# A nanobody interface on an Enterobacteriaceae integrase catalytic region domain protein

The nanobody covered a two-part surface on its target, an integrase catalytic region domain protein from Enterobacteriaceae: an extended N-terminal strand and an adjoining helical face. The target sequence may represent a single domain of the protein.

Target sequence: MIKETVTMSHKELHRLQIIQESINRHITQEQAAARIGISIRQVKRLVQRYRNEGPSGLVSHRRVR

Starting nanobody: QVQLQESGGGLVQPGGSLRLSCAASGFTLDDYDMSWVRQAPGEGREWVSYIDKDNGIIYYARSVKGRFTIARDNVKNTLYLLMDSLKSDDTAVYYCARWGIDPERFVLELHWGQGTQVTVSS

Here is the predicted structure of the unmutated complex.
Amino acid sequence: MIKETVTMSHKELHRLQIIQESINRHITQEQAAARIGISIRQVKRLVQRYRNEGPSGLVSHRRVR
Amino acid sequence: QVQLQESGGGLVQPGGSLRLSCAASGFTLDDYDMSWVRQAPGEGREWVSYIDKDNGIIYYARSVKGRFTIARDNVKNTLYLLMDSLKSDDTAVYYCARWGIDPERFVLELHWGQGTQVTVSS
């Protein structure tokens, strides 16, 4: 059994949580866009990335130490 | 202590079927988001399916949609991946993954099993 942790920025955590709520149909994609502060087009891209890569797809490789 | 044990892999001909199992211990399966992830030699990891703990929404990667089925048996505390219409591109080590977010620590935590080899050969 292997354990991994991936550190998220505050922005990445906020974005991940909102995208999950949109996927779970708790909010609309329009509401998700407003909460994150991005366009609806960008929300659709994040949802697609989540679907293609899982939750790690929303965590940037540009992490700080 | 959290453990995940994958089984059910093997050698199969194209068009064949397999059922993978992931026995979970040290936690209750439906309290966590669960995924199947595969990795072919020399490739990155590919999330092939997941099931959401809160509402049971299921996702499949485009490459496997319509051919693979994720299922959860809470009595046996076991996650399954039913694979039909297997292709050579499905050859990989398949891992069961538990993941969760710790918002206080700002981390995504992943626990992986040891993996089970699936080989699809003509």
């Amino acid at each position: 059994m292997i354990k991994e942790t991936v550190t998220m920025s505050h922005k990445e955590l906020h974005r991940l949580q909102i995208i999950q709520e949109s996927i779970n149909r708790h909010i609309t994609q329009e509401q998700a866009a407003a909460r994150i502060g991005i366009s609806i087009r960008q929300v659709k891209r994040l949802v697609q990335r989540y679907r293609n890569e899982g939750p790690s797809g929303l965590v940037s490789h540009r992490r700080v130490r | 202590q959290v453990q995940l044990q994958e089984s059910g892999g093997g050698l199969v001909q194209p068009g064949g079927s397999l059922r993978l199992s992931c026995a979970a211990s040290g936690f209750t399966l439906d309290d966590y988001d669960m995924s199947w992830v595969r990795q072919a030699p020399g490739e990155g990891r590919e999330w092939v399916s997941y099931i959401d703990k809160d509402n049971g929404i299921i996702y499949y990667a485009r490459s496997v949609k319509g051919r693979f089925t994720i299922a959860r048996d809470n009595v046996k505390n076991t996650l399954y991946l039913l694979m039909d219409s297997l292709k050579s591109d499905d050859t990989a080590v398949y891992y069961c993954a538990r993941w969760g977010i710790d918002p206080e620590r700002f981390v995504l935590e992943l626990h992986w099993g040891q993996g089970t080899q699936v080989t699809v050969s003509s």

All structures and outcomes below came from computational prediction and assessment of the modelled interface, not from measurement. Residues were numbered sequentially along each chain, without an antibody numbering scheme.

In the starting model, binder F106, L108 and L110 of CDR3 and framework W112 formed backbone hydrogen bonds with target M8, V6, E4 and I2, respectively. CDR2 and the early part of CDR3 lay against the helices. In each round, a script made replacements in the reference, meaning the best design so far, and the variant was compared with it.

## The CDR2 edge and the CDR3 strand

Round 1 introduced N55D/I57V/E109Y, and predicted binding was weaker. In the reference, CDR2 residues N55 and I57 rested against target N24, with N55 also hydrogen-bonding to its backbone, while CDR3 E109 lay against target K3. The variant could not be placed reliably on the target, so its contacts were unknown, and no single replacement could be blamed.

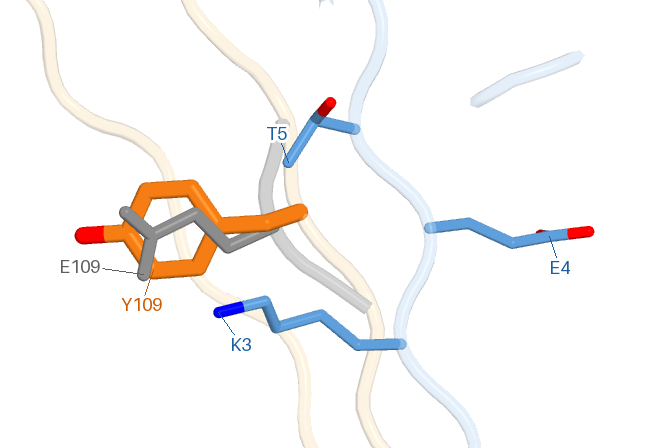
Binder E109Y near target K3, E4 and T5, with the old side chain in gray, the new one in orange and target residues in blue. Dashes in these pictures mark polar contacts in a single prediction; a bond that most other predictions lack is treated as absent in the text.

In round 2, K53G/N55T/W99D was predicted to be harmful. CDR2 K53 had made no consistent contact, but N55 had engaged target N24, and CDR3 W99 had leaned on target Y50 and P55. No dependable binding mode emerged. A charge placed against those two rings, or a looser CDR2 backbone from the glycine, might have contributed, though the effects were not separated.

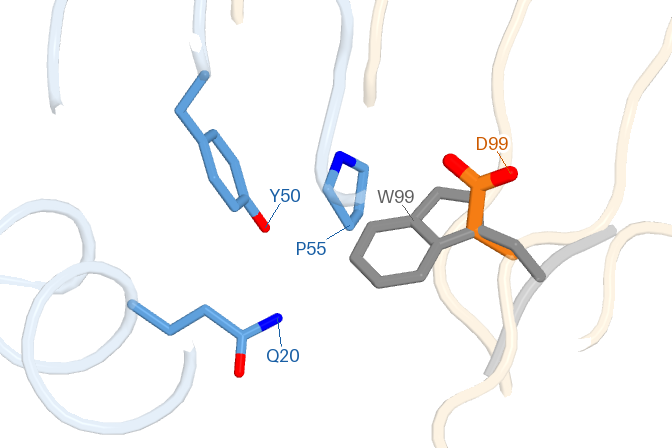
Binder W99D with target Q20, Y50 and P55.

E109N, in round 3, was predicted to be harmless but brought no advantage. The glutamate had lain along target K3, whereas the shorter, neutral asparagine hydrogen-bonded to target T5. Binder Y59 also lost its hydrogen bond to the backbone of target R51. These changes apparently balanced, and the replacement was not kept.

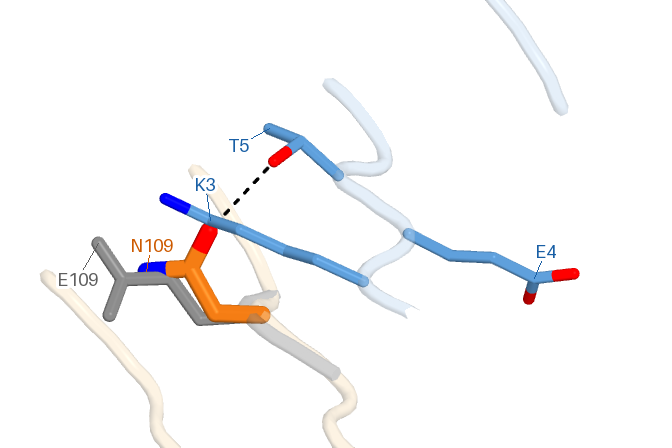
Binder E109N beside target K3, E4 and T5.

Round 4 tested V107M and left predicted binding essentially unchanged. Both valine and methionine at this CDR3 position only grazed target V6, T7 and M8, suggesting that the longer side chain found little extra surface to bury. Elsewhere, binder E109 gained contact with target T5 and binder W112 lost a hydrogen bond to target E4. The starting design remained the reference.

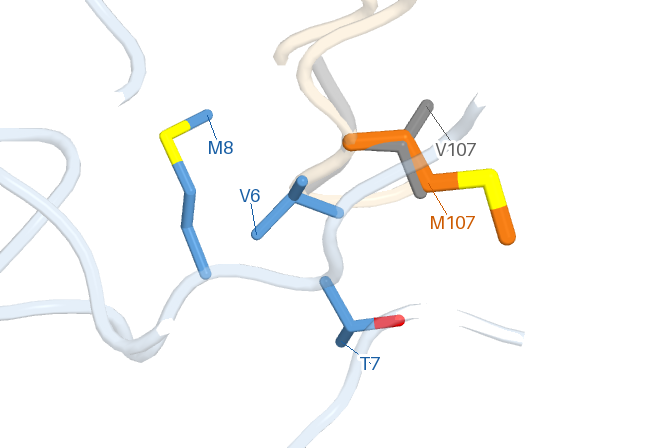
Binder V107M alongside target V6, T7 and M8.

## The base of CDR3 and neighbouring CDR2

Round 5 made the replacement W99Q, which was expected to enhance affinity. The tryptophan had packed against target Y50 and P55, whereas glutamine hydrogen-bonded to the backbone of target E53 and S56. Binder Y50 gained packing against target G54 and P55, and binder I101 also reached P55. In exchange, binder W47 lost contact with target G54, and binder N55 lost its packing and backbone hydrogen bond at target N24.

A slim amide probably suited the available backbone groups better than a bulky indole, while leaving room for neighbouring side chains to settle around the proline. W99Q was carried forward.

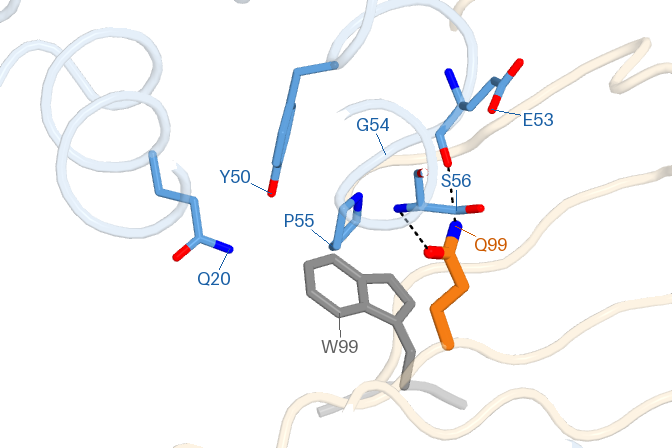
Binder W99Q among target Y50, E53, G54, P55 and S56.

Y50Q/N55Y/P103M followed in round 6 and was expected to reduce affinity. In the new reference, CDR2 Y50 covered target E53, G54 and P55, binder N55 had a hydrogen bond to target N24, and CDR3 P103 touched target L13. The variant's position on the target was uncertain. Loss of the aromatic cover at binder position 50 was one plausible cause, but it was not tested alone.

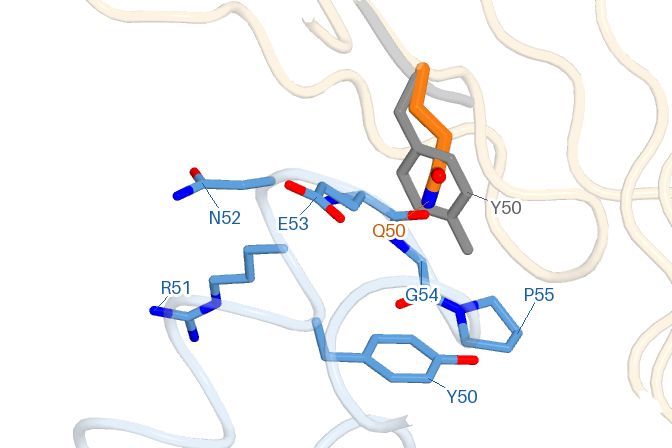
Binder Y50Q, with the variant superimposed on the earlier design's pose, near target residues Y50 through P55.

## The strand pairing around target E4

Round 7 combined D52L/P103L/L110R, giving weaker predicted binding. CDR2 D52 had only brushed target Y50, and binder P103 had rested on target L13. Binder L110 had met target E4 through both backbone pairing and packing. Although arginine can in principle pair with a glutamate, the prediction yielded no trustworthy arrangement in which to judge that possibility or the other replacements.

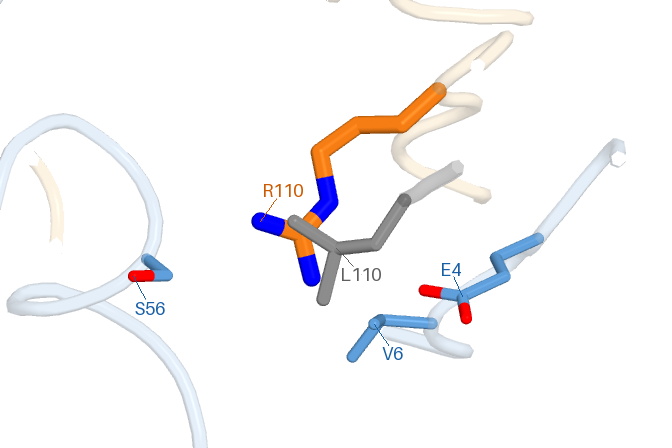
Binder L110R with target E4, V6 and S56.

With Y59E/V107Y/L110E in round 8, predicted binding was far weaker. Binder Y59, V107 and L110 had packed against target R51, T5 and E4, respectively, so the replacements affected both parts of the interface. The complex could not be modelled with confidence. Repulsion between the new binder E110 and target E4 was a reasonable suspicion, although its share of the loss was unknown.

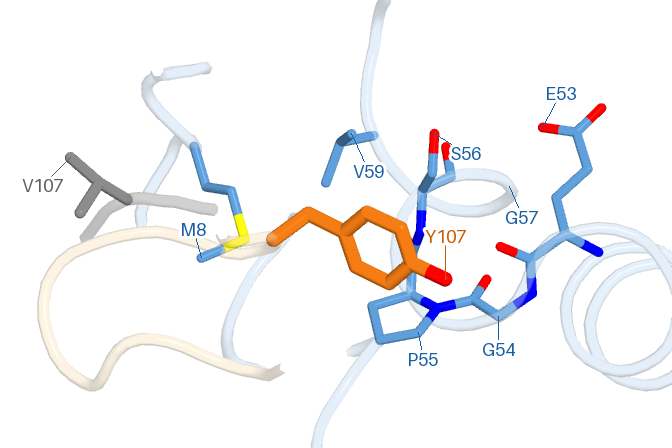
Binder V107Y, with the variant overlaid on the earlier design's pose, shown with target M8, E53, P55, S56 and V59.

Round 9 examined L110H alone, and it was predicted to be harmful. Histidine kept the backbone pairing with target E4 and added a hydrogen bond to target S56, but it no longer packed against E4. Binder W112 gained packing on that glutamate, and binder D52 gained a hydrogen bond to target Y50. The result suggested that aliphatic packing at position 110 was worth more than the added polar contacts.

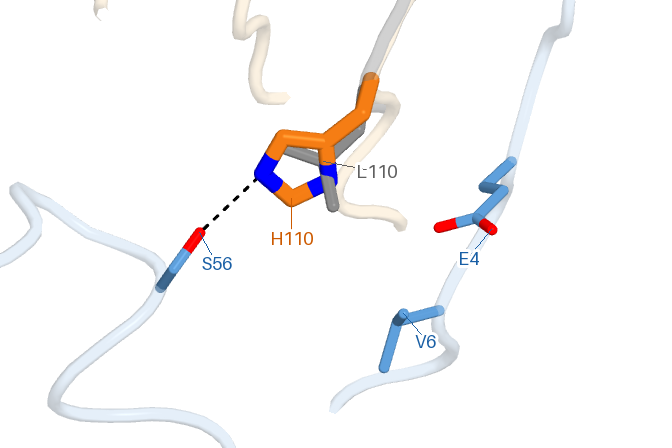
Binder L110H near target E4, V6 and S56.

In round 10, G100E/E109D/L110I was expected to enhance affinity greatly. Binder position 100 made no persistent target contact as either glycine or glutamate. D109 preserved the packing and salt bridge that E109 made with target K3 in the reference, and it added a hydrogen bond to target T5. I110 retained both backbone pairing and packing at target E4.

Aspartate thus combined the T5 bond seen for asparagine in round 3 with a charge complementary to K3. Isoleucine, being β-branched, may also have favored the extended strand. The contacts changed little for so large a gain, and no replacement could be credited individually. All three entered the reference.

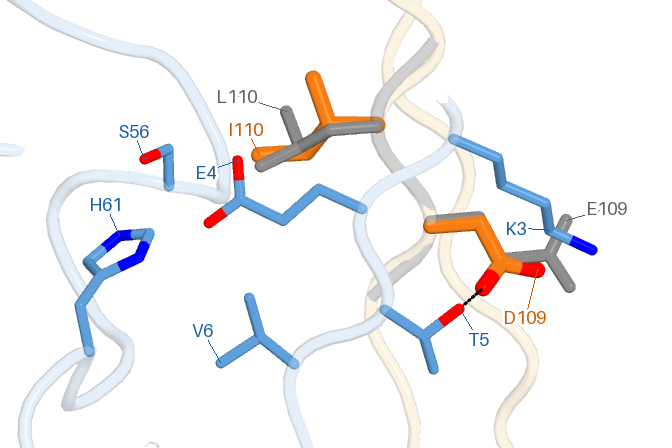
Binder L110I and E109D with target K3, E4, T5, V6 and S56.

## The helical face and its borders

Round 11 placed D33F in CDR1 and was predicted to be very harmful. The aspartate had only skimmed target Y50 and P55, whereas phenylalanine packed against both and against G54. Binder Y50 lost its contact with target E53, and binder Y50 and D52 each gained a hydrogen bond to target Y50. These mostly added contacts did not explain the large loss, though the ring may have disturbed the fit of neighbouring CDR2.

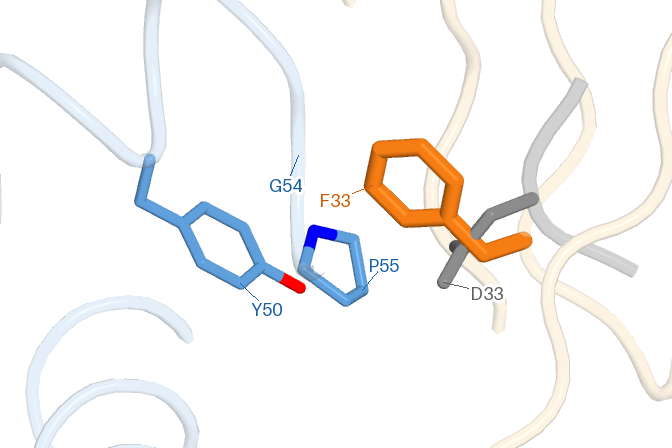
Binder D33F facing target Y50, G54 and P55.

Round 12 introduced P103W in CDR3, and predicted binding fell sharply. Proline had touched target L13, while tryptophan extended across L13, L16 and Q17. Binder F106, however, lost its packing against target H10. The larger ring may have shifted the loop along the helix, or the loop may have depended on the backbone restraint of proline.

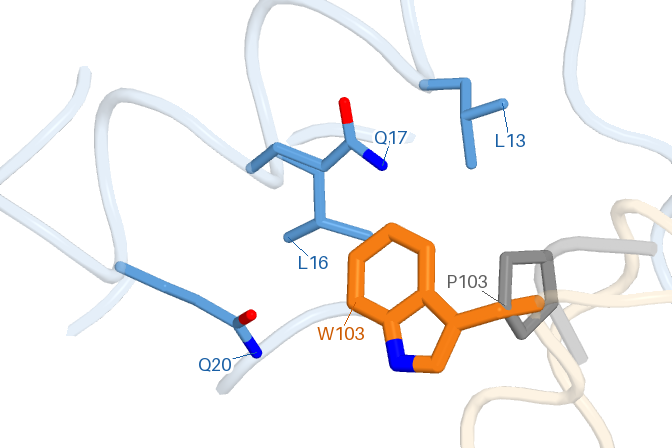
Binder P103W with target L13, L16, Q17 and Q20.

Binder Y50W, in round 13, was predicted to be helpful. The CDR2 tyrosine had covered target E53, G54 and P55. Tryptophan kept the G54 contact, packed instead against target Y50 and R51, and hydrogen-bonded to the R51 backbone. An indole offers a broad face together with an NH donor, which plausibly suited this mixture of side-chain surface and accessible backbone. The variant became the reference.

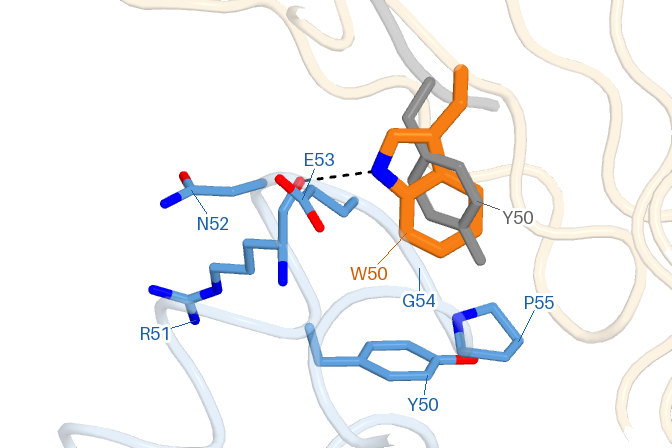
Binder Y50W beside target Y50, R51, E53, G54 and P55.

Round 14 brought together D33P/F106W/H111Y, a set expected to reduce affinity. Proline gave up the marginal contacts of binder D33 with target Y50 and P55. In CDR3, W106 kept the backbone bond to target M8 and the packing on H10 and L13, while Y111 lay against target M1 and K3 as histidine had. Binder D52 gained a hydrogen bond to target Y50. The larger rings found no new partners, and proline may have strained CDR1, but the contacts did not identify a cause.

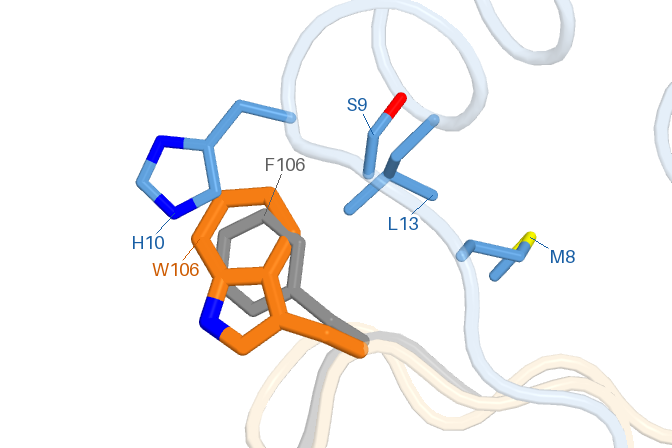
Binder F106W near target M8, S9, H10 and L13.

For D33L in round 15, predicted binding was weaker. Leucine made only glancing contact with target Y50 and P55, as aspartate had, and also with G54. Binder Y59 gained packing and a hydrogen bond at target N52, while binder N55 lost its bond to target N24. Together with rounds 11 and 14, this suggested that position 33 favored its small, charged residue over nonpolar ones, perhaps because aspartate supported the arrangement of nearby loops.

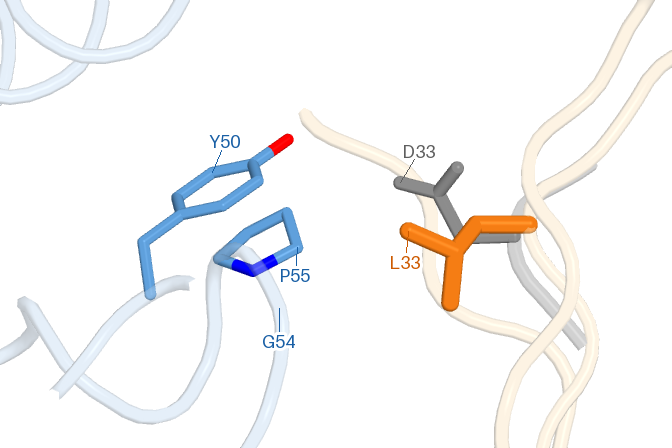
Binder D33L with target Y50, G54 and P55.

Round 16 tested I101W in CDR3, which was predicted to be harmful. Isoleucine had bridged target L16 and P55. Tryptophan retained both and also reached target M8, L13, Q17 and Q20, and binder D52 again gained a hydrogen bond to target Y50. The wider footprint did not account for the decline, although crowding or partial burial of the polar glutamines could have offset it. I101 was retained.

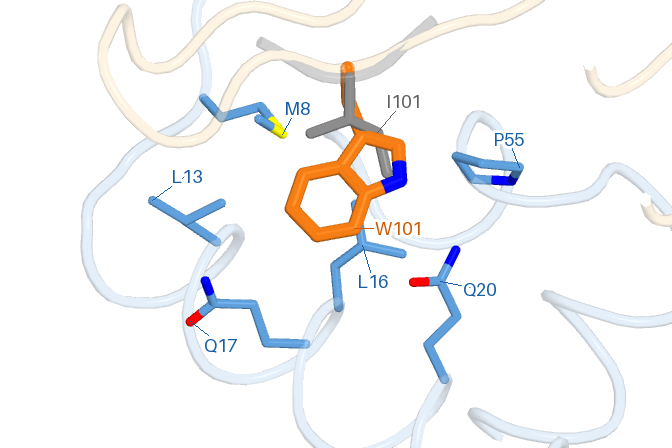
Binder I101W among target M8, L13, L16, Q17, Q20 and P55.

## The interface as a whole

The best design was that of round 13, carrying Y50W/W99Q/G100E/E109D/L110I. Its predicted binding was far stronger than that of the starting nanobody, and its interface was modelled with confidence.

Final nanobody: QVQLQESGGGLVQPGGSLRLSCAASGFTLDDYDMSWVRQAPGEGREWVSWIDKDNGIIYYARSVKGRFTIARDNVKNTLYLLMDSLKSDDTAVYYCARQEIDPERFVLDIHWGQGTQVTVSS

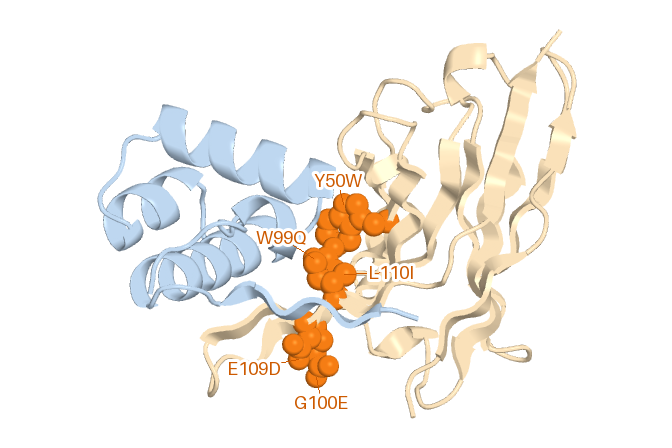
The whole final complex, with the target in pale blue, the binder in pale orange and side chains that differ from the start as orange spheres.

Along the target's N-terminal strand, the predictions favored a binder that kept backbone pairing through positions 106, 108, 110 and 112. The preferred combination had a short acidic residue at 109, beside target K3 and T5, and a branched aliphatic residue at 110, against target E4. Both arrived together with binder E100, whose contribution remained unresolved.

On the helical face, the predictions favored a slim amide at binder position 99 to bond with the backbone of target E53 and S56, and a broad aromatic hydrogen-bond donor at binder position 50 against target Y50, R51 and G54. Compact binder residues I101 and P103, with the ring of F106, covered target H10, L13, L16 and P55.

The replacements to avoid were nonpolar residues at binder position 33, tryptophan at 101 or 103, and histidine at 110. Charged residues at 110 were also suspect, although they were tested only in combinations. On this surface, a side chain that touched more of the target often gave weaker predicted binding.